The surface this binder covers is a patch of short strands flanked by loops, one of them long and rich in proline. It belongs to a carboxypeptidase regulatory-like domain-containing protein from Planctomycetaceae, and the sequence may represent just one domain.

Target: MTFNIRLAGLALVVLTWHGCGKATESNWLSTHPARGQVKINGVPACGAIVRLYPVNPQAEDRSPVVPTGHVKADGSFELTTYSTGDGSPAGDYRVTLEWPDPQVNASRGAMPEDPPDRLKSRFLKPERSTLKVLIAAGKNELEPIVLDKVEILAGSSLK

The starting design is a 69-residue helical minibinder: DRERLERYYRRFLDFFRRAGLEYLAARLERAYPFFRNLRQLKRYIYRMMRRGGLSPEQYEQMRRKFMDD

Predicted structure:
Amino acid sequence: MTFNIRLAGLALVVLTWHGCGKATESNWLSTHPARGQVKINGVPACGAIVRLYPVNPQAEDRSPVVPTGHVKADGSFELTTYSTGDGSPAGDYRVTLEWPDPQVNASRGAMPEDPPDRLKSRFLKPERSTLKVLIAAGKNELEPIVLDKVEILAGSSLK
Amino acid sequence: DRERLERYYRRFLDFFRRAGLEYLAARLERAYPFFRNLRQLKRYIYRMMRRGGLSPEQYEQMRRKFMDD
Repeated sequence: MTFNIRLAGLALVVLTWHGCGKATESNWLSTHPARGQVKINGVPACGAIVRLYPVNPQAEDRSPVVPTGHVKADGSFELTTYSTGDGSPAGDYRVTLEWPDPQVNASRGAMPEDPPDRLKSRFLKPERSTLKVLIAAGKNELEPIVLDKVEILAGSSLK
Repeated sequence: DRERLERYYRRFLDFFRRAGLEYLAARLERAYPFFRNLRQLKRYIYRMMRRGGLSPEQYEQMRRKFMDD
């Protein structure tokens, strides 16, 4: 009489299903790769931060996210929502821009100050943004963001 | 102490670089000589995140791995 085989099969089935309880820890939305460009007053906006805010937030969205892009030296950016470079959930978004100056002004013996925004906080409010993007399923090549003749904070580096 | 400060500095710097956050890595490098202790470093990182340096999910990932130790 070999009853040991039947017990081994039951144990494997029970162990595998108890492990699946952790699969509900993530409420991540599907994301789609998205790339773009930022140029301000004729230069690539190296170090600018691009943020996407939903135009019409869904009532069922319990974990609002802000897809974010960090502009590289060539003016390009890739959006990140959860994992680096994963893109953005599909939808219509208003865009905000912040362009921190890389210079750090700190007094000796004091905590370093946050870099100032070269754009003087004028592009930070999504409700006032005229910049819109659509994120669709698949790969997204966003239209270039071009700002011309905008005021830059006095003494800012444009490098 | 100074050794612990430098270890956390390298961890944050490595995190930014691996995540493709070159601008944040550069900001941290320029600020590092001004830190006297680990508390100042952690406060600077926190303010950087609040100012929009990191997405909320990147902040929670880093916070869970590095800042609560």

All structures and binding outcomes here are computed, and none is measured. Each step makes substitutions in the reference, the best design so far, and is compared with it.

Step 1 is R30S/R43Y, in binder helices 2 and 3. The starting design has no reliable placement on the target, so neither arginine has known partners. For this variant, the predicted strength of binding persists, and the reference stays. S30 rests on target V104 and Y43 grazes target M111, apparently too little to make a difference.

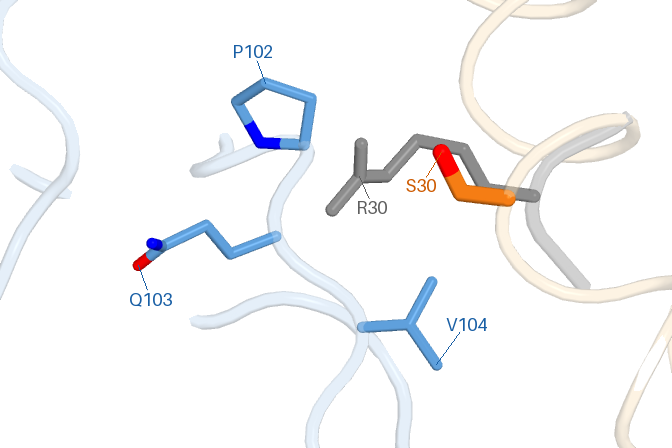
R30S near target P102, Q103 and V104, with the old side chain gray, the new one orange and target residues blue. Throughout, dashed lines are the polar contacts of just the one model drawn; the description keeps to bonds found in a majority of the models.

Step 2 is R51V/G53T, replacing an arginine in binder helix 3 and a glycine in the following loop, both without assignable contacts. The variant brings no predicted gain and no loss. Its position on the target remains uncertain, so little can be learned about either β-branched residue.

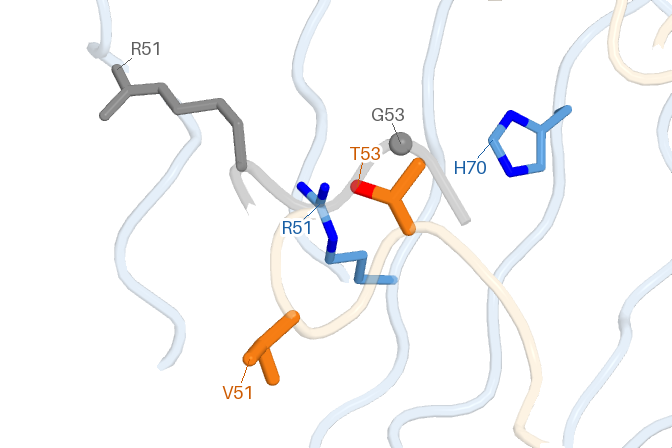
R51V/G53T near target R51 and H70, with the old binder laid onto the new pose.

Step 3 is L24P, at a leucine early in binder helix 2 whose partners are unknown. It may leave the binder about as potent as the reference, by prediction. Proline removes a backbone NH and can strain a helix, but with the complex still unsettled, the tie is weak evidence that it is tolerated.

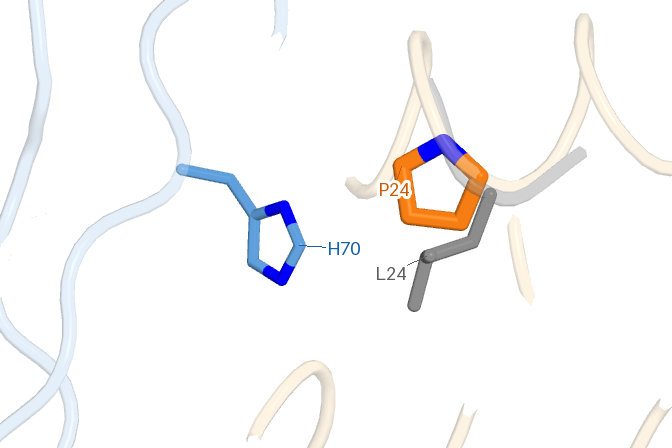
L24P, shown with target H70.

Step 4 returns to binder R30, still without defined contacts, with R30A alone. Predicted binding holds, and the reference is unchanged. A30 brushes target V104. As with serine, a short side chain here seems to do nothing to anchor the design.

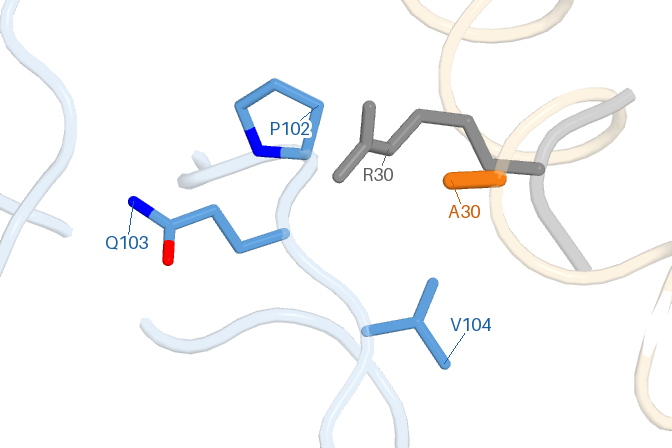
R30A near target P102, Q103 and V104.

Step 5 is A31Y/R51N, in binder helices 2 and 3, where neither original residue can be placed against the target. As a result of the pair, predicted affinity is lost, and it is not kept. The variant has no dependable pose either, so contacts cannot explain the decline or assign it to one substitution.

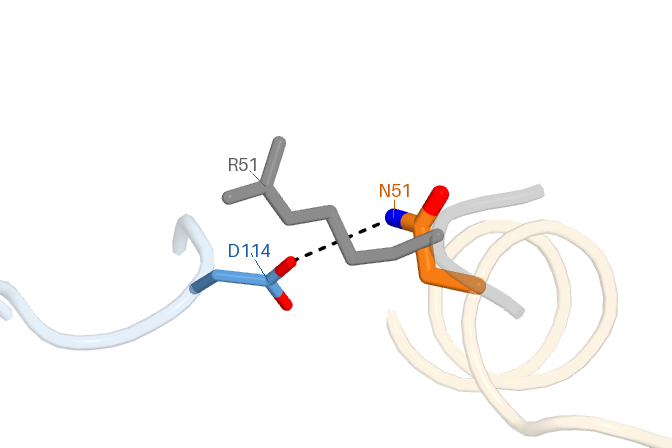
R51N near target D114, with the old binder laid onto the new pose.

Step 6 is Y44I/G52Q, changing a tyrosine in binder helix 3 and a glycine in the next loop, again with no established partners. The computed strength of binding shrinks, and the reference stands. No trustworthy complex emerges. Losing an aromatic ring or a flexible glycine could each be costly, but the two are not separated.

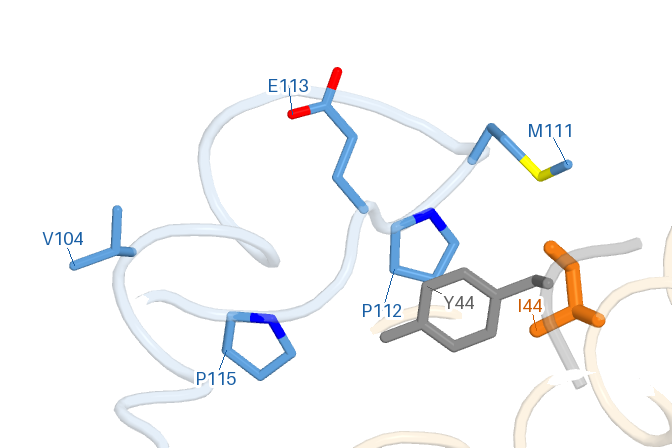
Y44I near target V104, M111, P112, E113 and P115.

Step 7 is L21I, in the binder loop between helices 1 and 2, where leucine has no assignable contact. This variant is predicted to bind better and becomes the reference. The binder now has a defined position, with I21 against target H70. Isoleucine is similarly hydrophobic but branches closer to the backbone, which may steady the loop and fit the histidine ring better.

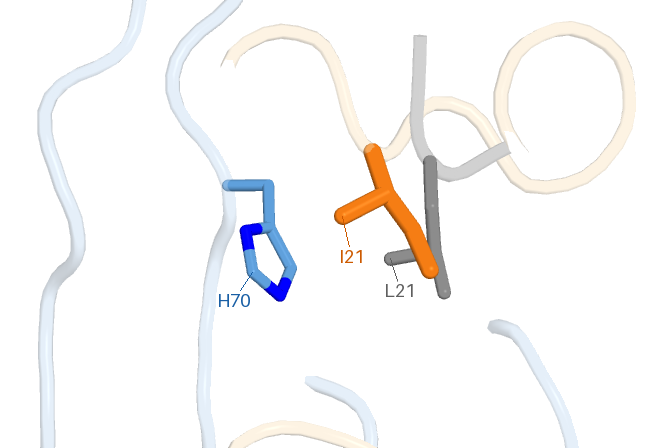
L21I beside target H70.

Step 8 is R36P/E57K. Binder R36, in the loop after helix 2, lies against target R108 and G109 and hydrogen-bonds to the R108 backbone, bringing two positive charges close together. Binder E57, in helix 4, makes a backbone hydrogen bond with target Y82, and both packs against and hydrogen-bonds to S83. The pair may render the binder far more potent, according to the prediction, and is carried forward.

P36 has no persistent contact in this model. K57 forms a salt bridge with target D61, hydrogen-bonds to S63 and its backbone, and lies along P64, V65, T81 and Y82. Nearby, binder S55 shifts from target Y82 to T81, and binder P56 meets target P64. Relief of charge repulsion and a better seat for helix 4 are both plausible reasons, and neither substitution can take sole credit.

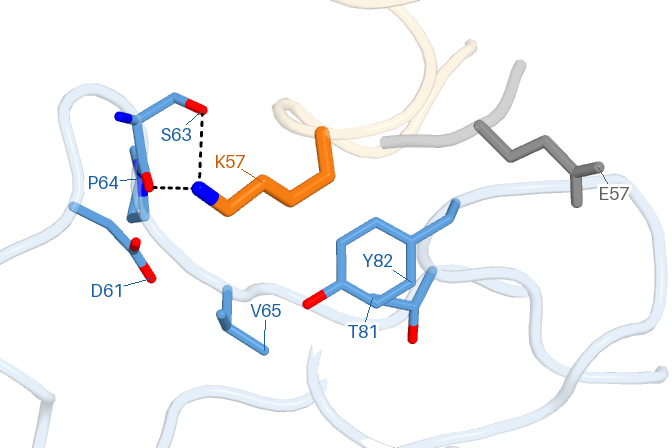
E57K among target D61, S63, P64, V65, T81 and Y82, with the old binder laid onto the new pose.

Step 9 is S55N/K57S. Binder S55, just before helix 4, touches target T81 and hydrogen-bonds to its backbone, while K57 has the contacts just described. Predicted binding worsens, so the reference keeps both residues. N55 hydrogen-bonds to the target backbone at V66, T80 and T81, but S57 retains only Y82. Binder Q58 also loses its hold on target T81, Y82 and T84. The new contacts, including some by binder F34 and Q61, probably cannot replace the reach and charge of lysine, though N55 may share responsibility.

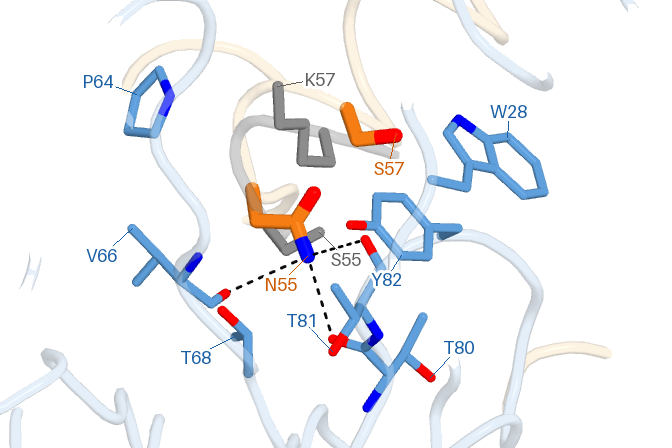
S55N/K57S near target W28, P64, V66, T68, T80, T81 and Y82.

Step 10 is R27Q/Q40N. Binder R27, in helix 2, lies against target P102, V104 and P115 and hydrogen-bonds to the backbone of Q103 and E113. Binder Q40 only skims target G109. With this pair, affinity is expected to fall, and it is set aside. Q27 keeps E113 and P115 but loses the rest, and N40 has no lasting contact. Binder Y23 gains target I49, while helix 4 loses some packing. The likelier cause is position 27, where arginine seems long enough to bridge both sides of the target's proline-rich loop.

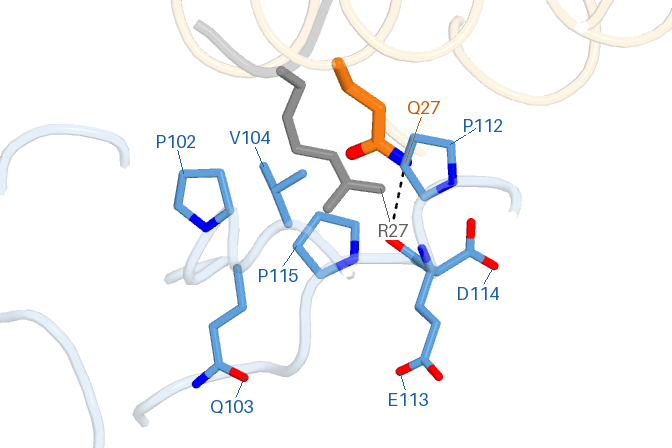
R27Q beside target P102, Q103, V104, P112, E113, D114 and P115.

Step 11 is F34V/Y44F. Binder F34, at the end of helix 2, rests on target A106, and binder Y44 on target M111 and P112. The modelled strength of binding grows, and this variant becomes the reference. V34 keeps A106, adds R108 and makes a backbone hydrogen bond with G109, while F44 keeps the partners tyrosine had. Binder E22 and Y23 gain target C46 and I49, respectively, although binder R2 comes near the like charge of target R108. The smaller valine may let the loop approach more closely, and phenylalanine suits a nonpolar patch, but their shares are unknown.

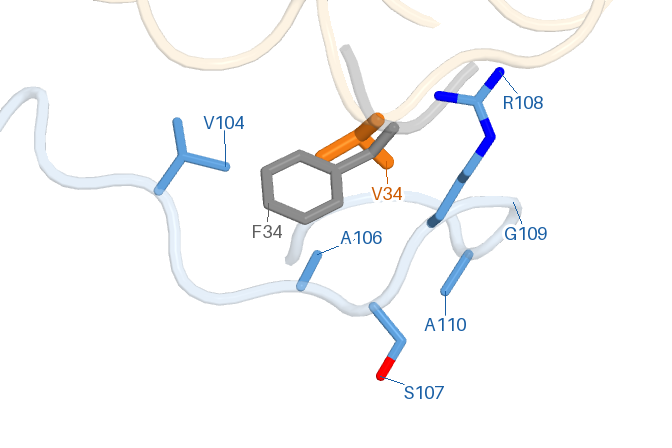
F34V beside target V104, A106, S107, R108, G109 and A110.

Step 12 is G20Q/R43E. Binder G20, in the loop before helix 2, lightly touches target H70 and K72, and binder R43 packs against target M111. The variant is predicted to bind far worse and is dropped. Q20 touches and hydrogen-bonds to K72, and E43 still meets M111. Elsewhere, binder Y23 loses target I49, R30 its hydrogen bond to the target S157 backbone, and P56 its contact with target P64. These scattered losses suggest a shifted binder, perhaps because the turn needs glycine, though the charge reversal could also contribute.

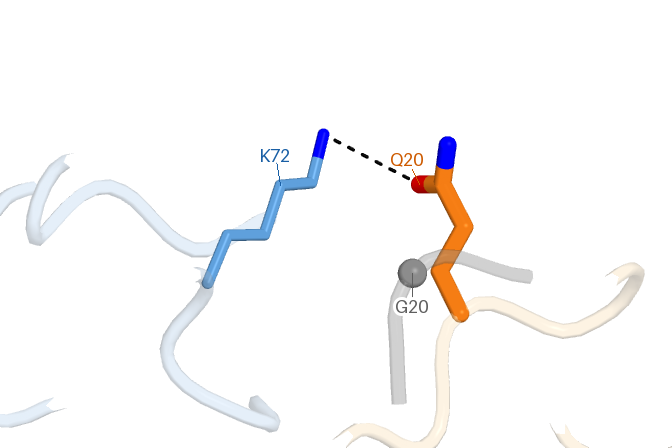
G20Q beside target K72.

Step 13 is G20Q/Y23S. Beyond the glancing contacts of binder G20, it alters Y23 in binder helix 2, whose ring sits among target G47, I49, P100, P102 and P115. The prediction is that the pair renders the binder far less potent than the reference, which stays. The binder no longer settles anywhere reliably, and either substitution could be responsible.

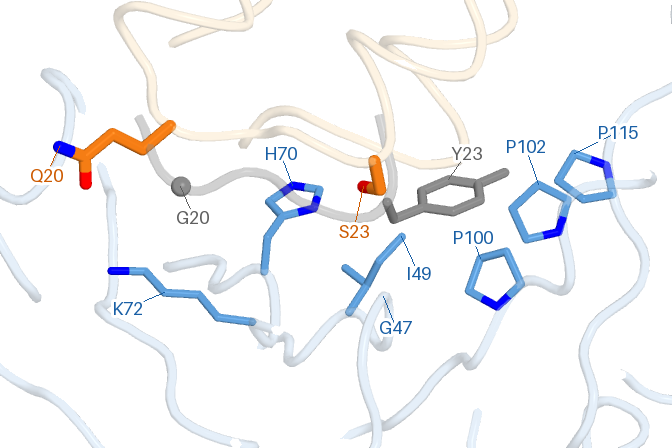
G20Q/Y23S with target G47, I49, H70, K72, P100, P102 and P115.

Step 14 is Y23S alone, replacing the same ring while leaving binder G20 intact. Computed binding worsens sharply, and the variant is discarded. The pose again becomes uncertain, so this substitution is sufficient to undo it. Tyrosine probably anchors the binder by filling a nonpolar, proline-lined site that serine is too small to occupy.

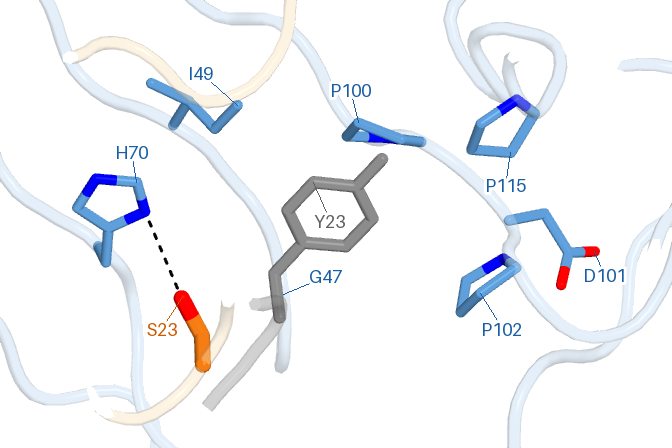
Y23S with target G47, I49, H70, P100, D101, P102 and P115.

Step 15 is A31N, in binder helix 2, where the alanine methyl meets target V104. As a result, predicted affinity is lost, and alanine stays. N31 hydrogen-bonds to target N105 and touches P112, but the V104 contact goes. Binder R27 loses its bond to the target Q103 backbone, and binder R30 comes off target P102. A larger residue likely disturbs the close fit here, which would also be consistent with the decline for A31Y/R51N.

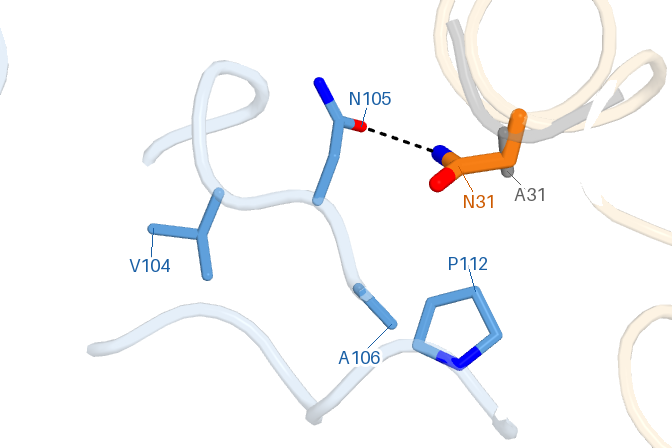
A31N near target V104, N105, A106 and P112.

Step 16 is D14A/G20Q. Binder D14, in helix 1, has no regular target partner, and G20 just reaches target H70 and K72. The predicted strength of binding shrinks greatly, and the reference is retained. No reliable pose remains. Every variant carrying G20Q fares far worse, which points to a need for glycine in this turn. It is never tested alone, however, and D14A could affect the binder's own fold.

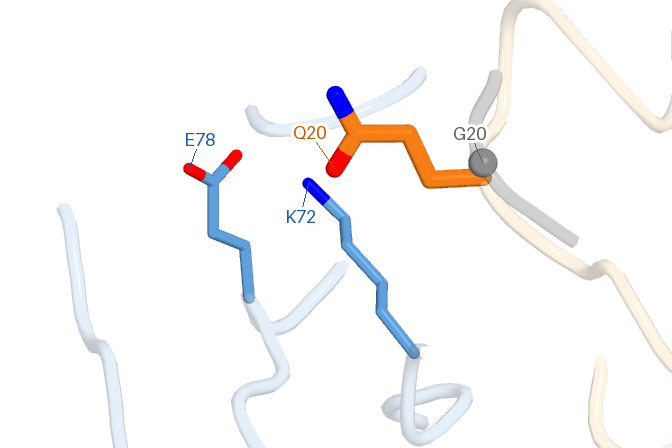
G20Q near target K72 and E78, with the variant laid onto the earlier design's pose.

The best design overall comes from step 11 and carries L21I/F34V/R36P/Y44F/E57K. It has a confidently modelled interface and is predicted to bind far better than the start.

Final design: DRERLERYYRRFLDFFRRAGIEYLAARLERAYPVFPNLRQLKRFIYRMMRRGGLSPKQYEQMRRKFMDD

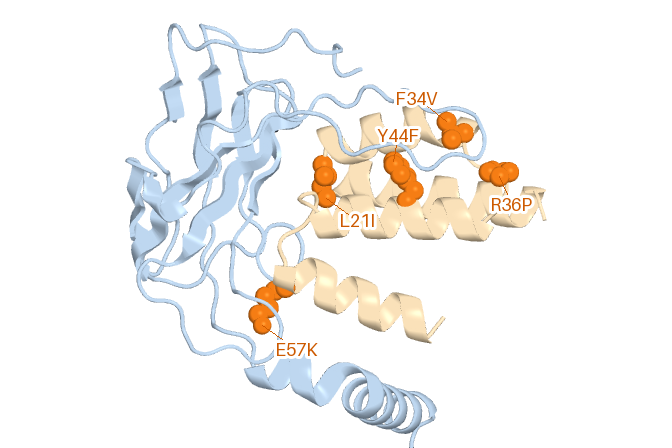
The whole final complex, with the target pale blue, the binder pale orange and side chains that differ from the start as orange spheres.

Against this target, the predictions favor an aromatic ring at binder position 23, set among target I49, P100, P102 and P115, and isoleucine at 21 against target H70. Along the proline-rich loop, they favor a long, hydrogen-bonding arginine at binder 27 and a small nonpolar residue at 31, facing target V104. With less certainty, because these arrive in pairs, they favor a compact hydrophobic residue at 34, proline at 36, phenylalanine at 44 over target M111 and P112, and lysine at 57 reaching toward target S63 and Y82. In the final model, binder R47 and R51 also form salt bridges with target D114, and binder S55 and Q58 hydrogen-bond to the target T81 backbone.

The predictions argue against shortening binder residues 23, 27 or 57, enlarging 31 and, more tentatively, replacing G20 or keeping arginine at 36 beside target R108. New hydrogen bonds at binder 20, 31 and 55 all appear in designs predicted to bind worse, so the models favor preserving close packing over adding a polar contact at its expense.